Target, the putative ABC transporter ATP-binding protein YxlF from Eubacteriales (possibly one domain of it): MKTVILENVSKQIHERDVLKNINLSFDKGKIFGLIGPNGAGKTTLMRAMMNMISINSGTIQIFNKEYKKDDNYIYARVGALIEEPAFYPYMTGRQNVEYIRKLRKLPKSVLEETRLLTGLKKAWDKQVKRYSLGMKMRLALGICFMGEPEFLILDEPMNGLDPDGIFTLKELLKKKKEDGVTILISSHLLLELQELADEFIFLKEGEVVKVCENDANIEDVYNEIYKNREKSL

Starting design, a 76-residue minibinder: SKEEIVNRFAERLNEKLDEIENEELKDQALDIFLDYLQKLQEILPADPDIDGEALLEEIVEEAKEAIDRAIEEFDQ

Backbone model:
Amino acid sequence: MKTVILENVSKQIHERDVLKNINLSFDKGKIFGLIGPNGAGKTTLMRAMMNMISINSGTIQIFNKEYKKDDNYIYARVGALIEEPAFYPYMTGRQNVEYIRKLRKLPKSVLEETRLLTGLKKAWDKQVKRYSLGMKMRLALGICFMGEPEFLILDEPMNGLDPDGIFTLKELLKKKKEDGVTILISSHLLLELQELADEFIFLKEGEVVKVCENDANIEDVYNEIYKNREKSL
Amino acid sequence: SKEEIVNRFAERLNEKLDEIENEELKDQALDIFLDYLQKLQEILPADPDIDGEALLEEIVEEAKEAIDRAIEEFDQ
């Protein structure tokens, strides 16, 4: 079963082709690592998948549906960390999460579940204006998982996390995968992706240049694609 | 700006919430706070600096009155 299908997706921004005829499909219950240097089109692709920007041509289906105006069907079932959520800096982590929970009409139990997922401990009741980047990322990730999403899109979610935070996030994502959640994650931490992902998607200059299972050394594959070097052995 | 008005609402209501010692009552007060925050967010005008000030004062007073009623009912 395919959770997400992109067919012939192209996007031009200011006369520049940022996405060039993208064809991808995402099997249910797998983790996909999105790899590419800055400027390869990763964030634009993720924004397009979340209907945050329009596309010039092609189709995007999530849960076998295309986006419809004024329809929350897809949005209610996806957790995304692409744009940083707007935090209210003079509200605590608790207050920020509780506000979103009430707006989305989620059960009261979601507040405590989110608190535990963030790992903020005592910082949960401190104002977000006093949060470090890592604490803000932890809060954003907690919000991203609210409502038991079936598809997760995570753009550089390890940024700002310490090693314990990265370990905790990876264990959480593996658990979500076991529950049948489909996950798309980008990271420049290639070895962390190697440990986590089932498949890799390599993006270069707006094109998908390789899709493969996680069965080779990711750094070797990365170097073959982006360093224009042949292994001499 | 819209963000400044929301931040000032949060500051004033948090001062009110901080005065509440009973945790169950504090949770009720937070519900009220957030209901009025949503109300504020839904009706803020495109020109918030002028209209936003009057709206802020009105919503803060309504929220505080609702919290005071919850406190009185709890103490009974």

The site on the target combines a loop, carrying Y88, P89, Y90 and M91, with a helical surface formed by Q95, E98, Y99, K102 and L103. The binder's first helix lies mainly against the loop, and its second mainly against the helical surface. All structures and outcomes here are computed, with designs judged at the predicted interface, and none is measured. Each variant is built on and compared with the reference, the best design so far, which at first is the starting design.

## Variant 1: V6W+N7T

Binder V6 rests against target Y88, and N7 against target P89 and Y90. The variant comes out far behind in the prediction. No reliable bound pose emerges. Tryptophan may be too large beside Y88, though the change at position 7 could matter as much.

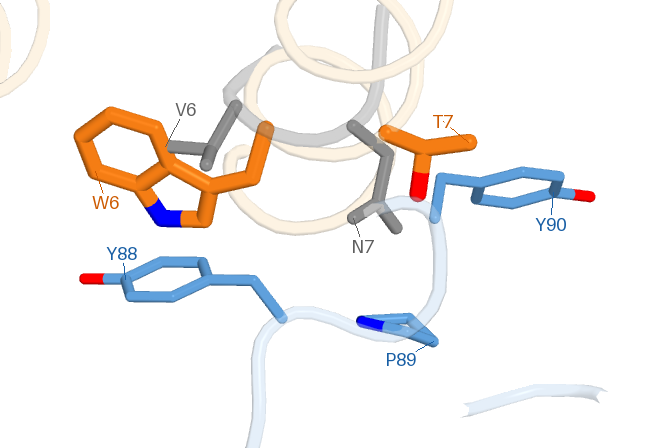
V6W+N7T near target Y88, P89 and Y90, with old side chains gray, new ones orange and target residues blue. Throughout, dashed lines are the polar contacts of just the one model drawn; the text counts only contacts that most of the models share.

## Variant 2: N7Y+L30Y

Tyrosines replace binder N7, next to target P89 and Y90, and L30, which lies on target Q95 and E98. In the prediction, the pair falls far behind. The binder has no dependable placement, perhaps because one or both rings crowd the interface.

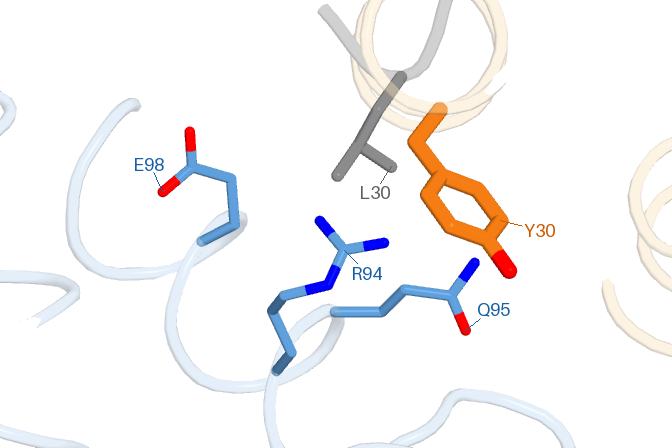
L30Y with target R94, Q95 and E98.

## Variant 3: A10G+N14R

Binder A10 only grazes target Y90 and M91, while N14 hydrogen-bonds to target Q95. The prediction puts this variant far behind, with the pose left uncertain. Glycine tends to destabilize a helix, and arginine may be too long to reproduce asparagine's hydrogen bond.

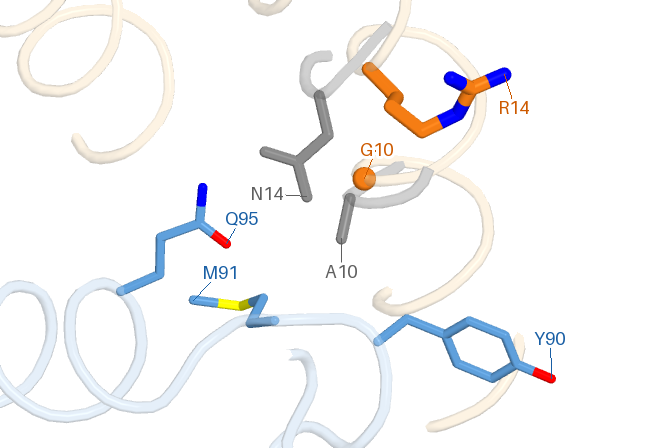
A10G+N14R overlaid on the reference pose, with target Y90, M91 and Q95.

## Variant 4: L30D+Q38W

Binder L30 sits against target Q95 and E98, and Q38 just brushes target Y99 and L103. This variant comes out about level in the prediction, so the reference stays.

D30 forms a salt bridge with target R94 and a hydrogen bond to Q95, and W38 lies against Y99 and K102. Binder F33 also settles onto target M91. However, binder D35 loses its salt bridge to K102, and Q41 no longer packs against Y88. The gains and losses plausibly cancel.

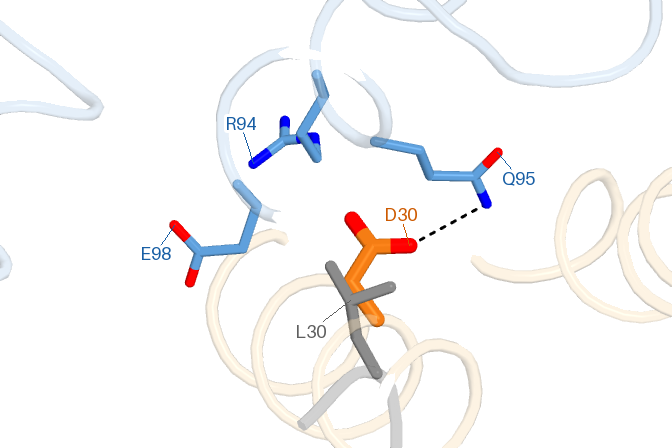
L30D with target R94, Q95 and E98.

## Variant 5: D31Y+D35N

Binder D31 and D35 both form salt bridges with target K102. D31 also pairs with target K108, but sits near the like charge of E98. With both replaced, the design comes out far behind in the prediction and cannot be placed with confidence. Losing both acidic partners of K102 likely costs more than relieving the repulsion saves.

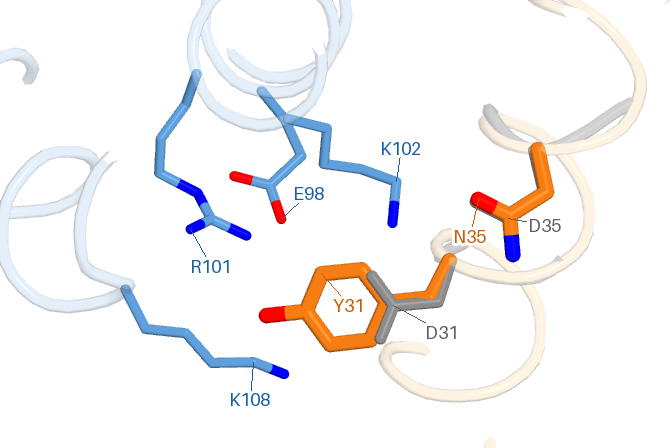
D31Y+D35N overlaid on the reference pose, with target E98, R101, K102 and K108.

## Variant 6: N7M+A10G

Binder N7 contacts target P89 and Y90, and A10 lies at the fringe of Y90 and M91. The predicted result is far behind the reference, with no trustworthy pose. Glycine may again loosen the first helix, or a long nonpolar side chain may not suit position 7.

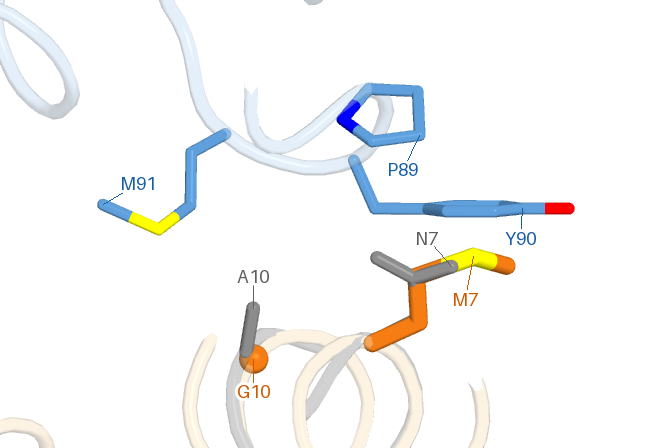
N7M+A10G overlaid on the reference pose, with target P89, Y90 and M91.

## Variant 7: D31S+F33L

Binder D31 pairs with target K102 and K108, close to E98, and F33 lightly touches target M91 and Q95. This combination lands far behind in the prediction. Its placement is unresolved. Serine cannot form salt bridges, and leucine may fill less of the space between the binder's core and M91.

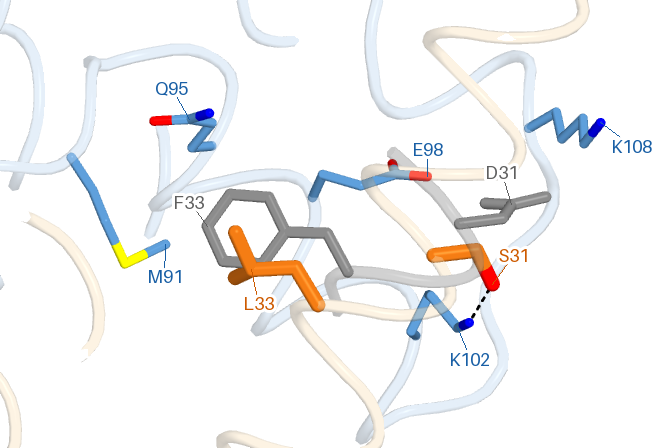
D31S+F33L with target M91, Q95, E98, K102 and K108.

## Variant 8: E11Q+L13M

Binder E11 lies against target Y90, while L13 has no consistent contact with the target. The variant comes out far ahead in the prediction and becomes the reference, carrying both edits forward.

Q11 still rests on Y90, and M13 makes no lasting target contact. The differences appear elsewhere: binder F33 packs against target M91, Q38 packs against Y99, and D31 no longer sits close to E98. A neutral amide may suit the Y90 ring better than a charge, or methionine may adjust how the binder's helices fit together. The contacts at the edited positions do not explain the gain, and neither edit is tested alone.

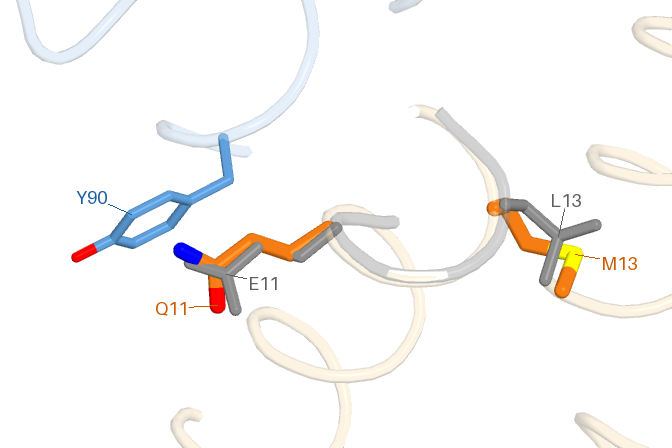
E11Q+L13M with target Y90.

## Variant 9: N14Q+L37V

In the new reference, binder N14 hydrogen-bonds to target Q95 and to the backbone of Y90. L37 lies against target M91 and Y99. The prediction leaves these two conservative edits far behind.

Q14 keeps the bond to Q95 but loses the one to the backbone, and V37 still touches M91 and Y99. Binder A10 comes off M91, Q38 comes off Y99, and L30 moves from Q95 to R94 and E98, while E3 picks up Y88. A longer amide and a shorter hydrophobic side chain seem to shift how the binder sits, suggesting that side-chain length matters at one or both positions.

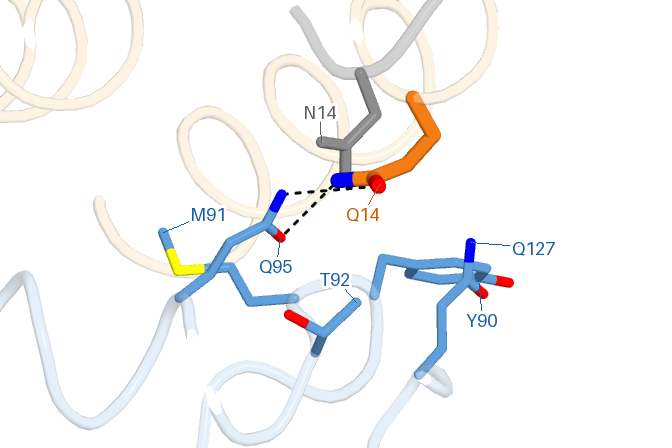
N14Q with target Y90, M91, T92, Q95 and Q127.

## Variant 10: N7D+Q41N

Binder N7 rests on target P89 and Y90, and Q41 hydrogen-bonds to target Y88. Together the edits come out ahead in the prediction, and this variant becomes the reference, retaining E11Q+L13M.

D7, nearly the same shape as asparagine, keeps the contacts with P89 and Y90. N41 hydrogen-bonds to both Y88 and Y99, and binder L37 now reaches Y88 as well. The shorter amide may fit better between the two tyrosines, although its contribution cannot be separated from that of D7.

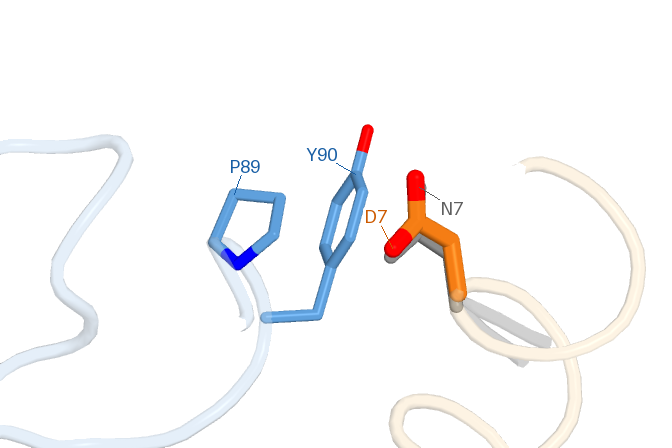
N7D with target P89 and Y90.

## Variant 11: V6Y+D31L

Binder V6 contacts target Y88, and D31 forms a salt bridge with target K102. Against the updated reference, the variant comes out far behind in the prediction, without a credible pose. It repeats two features seen earlier, a large ring at position 6 and no charge at position 31, and either could be responsible.

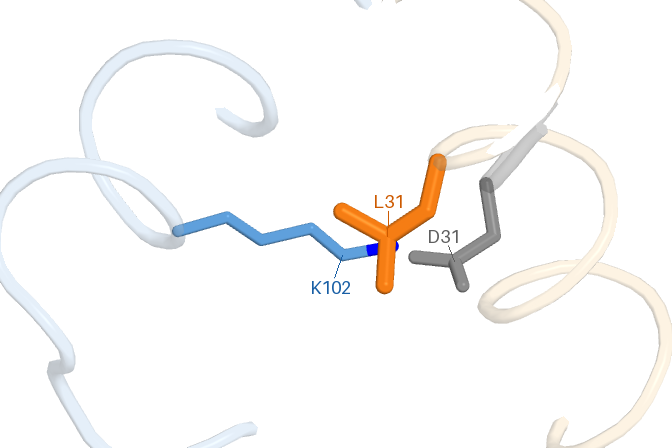
D31L with target K102.

## Variant 12: L17D+Q38R

Binder L17 makes only glancing contact with target Q95, while Q38 lies against target Y99 and L103. The prediction places the pair far behind and settles on no firm pose. Aspartate may disturb packing that L17 provides within the binder. Bulk alone seems an unlikely problem at position 38, given tryptophan in variant 4, but arginine brings a positive charge near target K102.

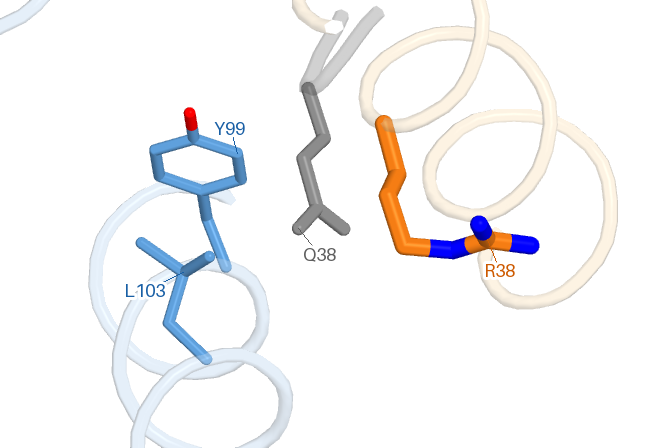
Q38R with target Y99 and L103.

## Variant 13: F33N+L37Y

Binder F33 rests on target M91, and L37 sits among target Y88, M91 and Y99. The design ends up far behind in the prediction, its binding mode unclear. Asparagine probably strips hydrophobic cover from M91, and tyrosine may overfill the space that leucine occupies.

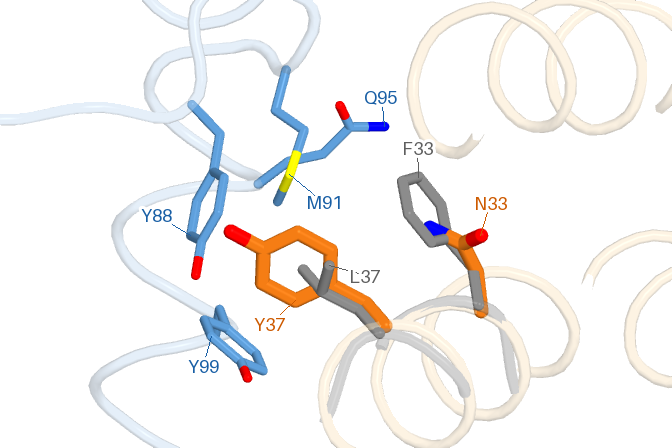
F33N+L37Y overlaid on the reference pose, with target Y88, M91, Q95 and Y99.

## Variant 14: Q11F+L34D

Binder Q11 lies on target Y90, and L34 contacts target E98, Y99 and K102. These edits come out far behind in the prediction, with no convincing placement. Aspartate would give up leucine's packing and put a negative charge beside E98, a plausible cause that leaves the effect of F11 unknown.

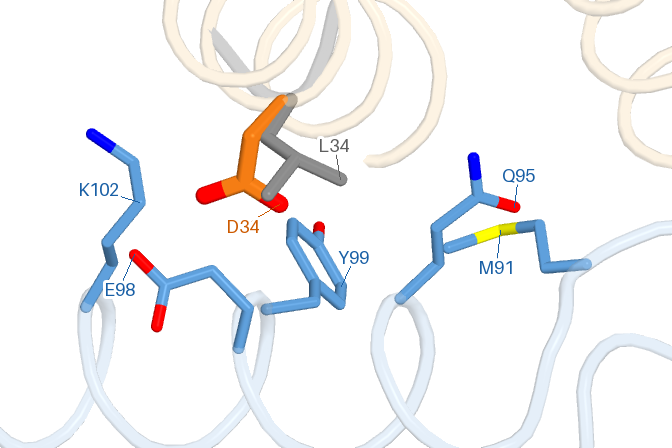
L34D overlaid on the reference pose, with target M91, Q95, E98, Y99 and K102.

## Variant 15: D7M+F33L

Binder D7 sits against target P89 and Y90, and F33 against target M91. In the prediction, this variant trails far behind, and its pose is unreliable. Both replacements appeared in earlier variants with the same result, which suggests, without isolating either, a preference for a short amide or acid at position 7 and phenylalanine at position 33.

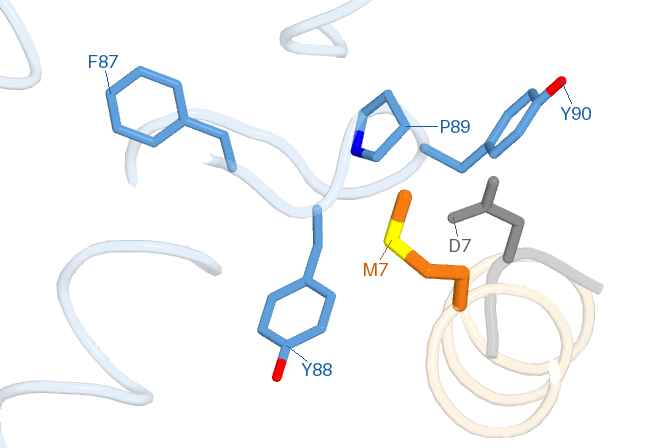
D7M with target F87, Y88, P89 and Y90.

## Variant 16: V6L+F33H

Binder V6 touches target Y88, and F33 covers target M91. The prediction has this variant far behind, with no well-defined pose. Even leucine may be too large at position 6, or histidine's smaller, more polar ring may be a poor partner for methionine.

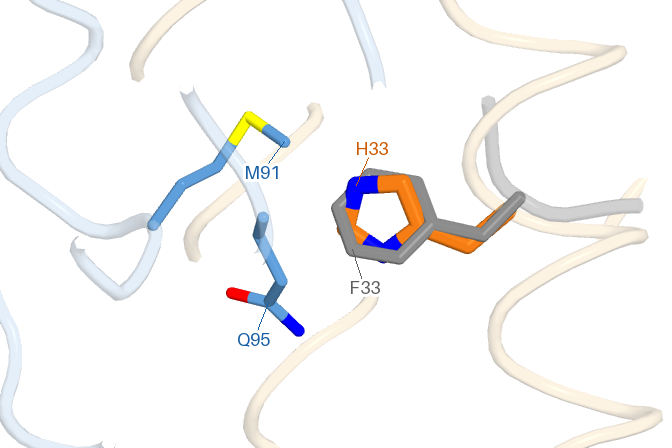
F33H with target M91 and Q95.

## The final design and what the target wants

The best design overall is variant 10, which carries N7D+E11Q+L13M+Q41N. It comes out far ahead of the starting design in the prediction, and its interface is modelled with confidence.

Final sequence: SKEEIVDRFAQRMNEKLDEIENEELKDQALDIFLDYLQKLNEILPADPDIDGEALLEEIVEEAKEAIDRAIEEFDQ

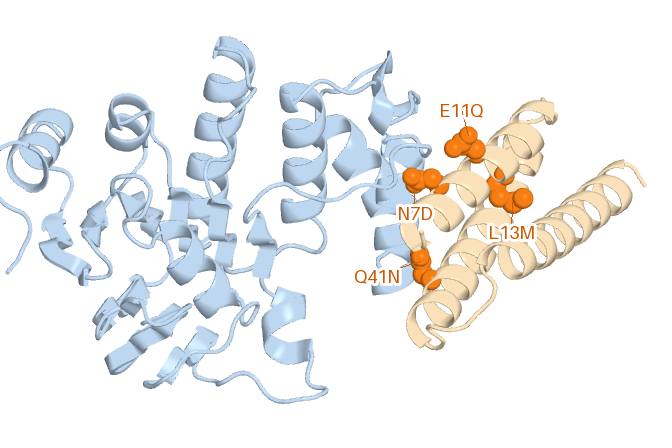
The final complex, with the target pale blue, the binder pale orange and side chains that differ from the start shown as orange spheres.

The predictions favor a hydrophobic center, with binder F33, L34 and L37 covering target M91, Y99 and the neighboring residues. Along the target loop they favor compact side chains: binder V6 on Y88, D7 on P89 and Y90, and A10 on M91. Neutral Q11 lies on Y90, and is favored together with M13, which has no steady target contact.

Around that center, the favored polar side chains are short. Binder N14 links target Q95 to the Y90 backbone, N41 links Y88 to Y99, and D31 and D35 pair with K102. Binder L30 on Q95 and Q38 on Y99 and L103 appear more adaptable, since L30D+Q38W leaves the predicted outcome about level.

Every variant changes two positions, so advice on any single one is an inference. With that limit, the predictions argue against enlarging binder position 6 or 14, glycine at 10, removing the charge at 31, replacing F33, resizing L37, and placing an acid at 17 or 34.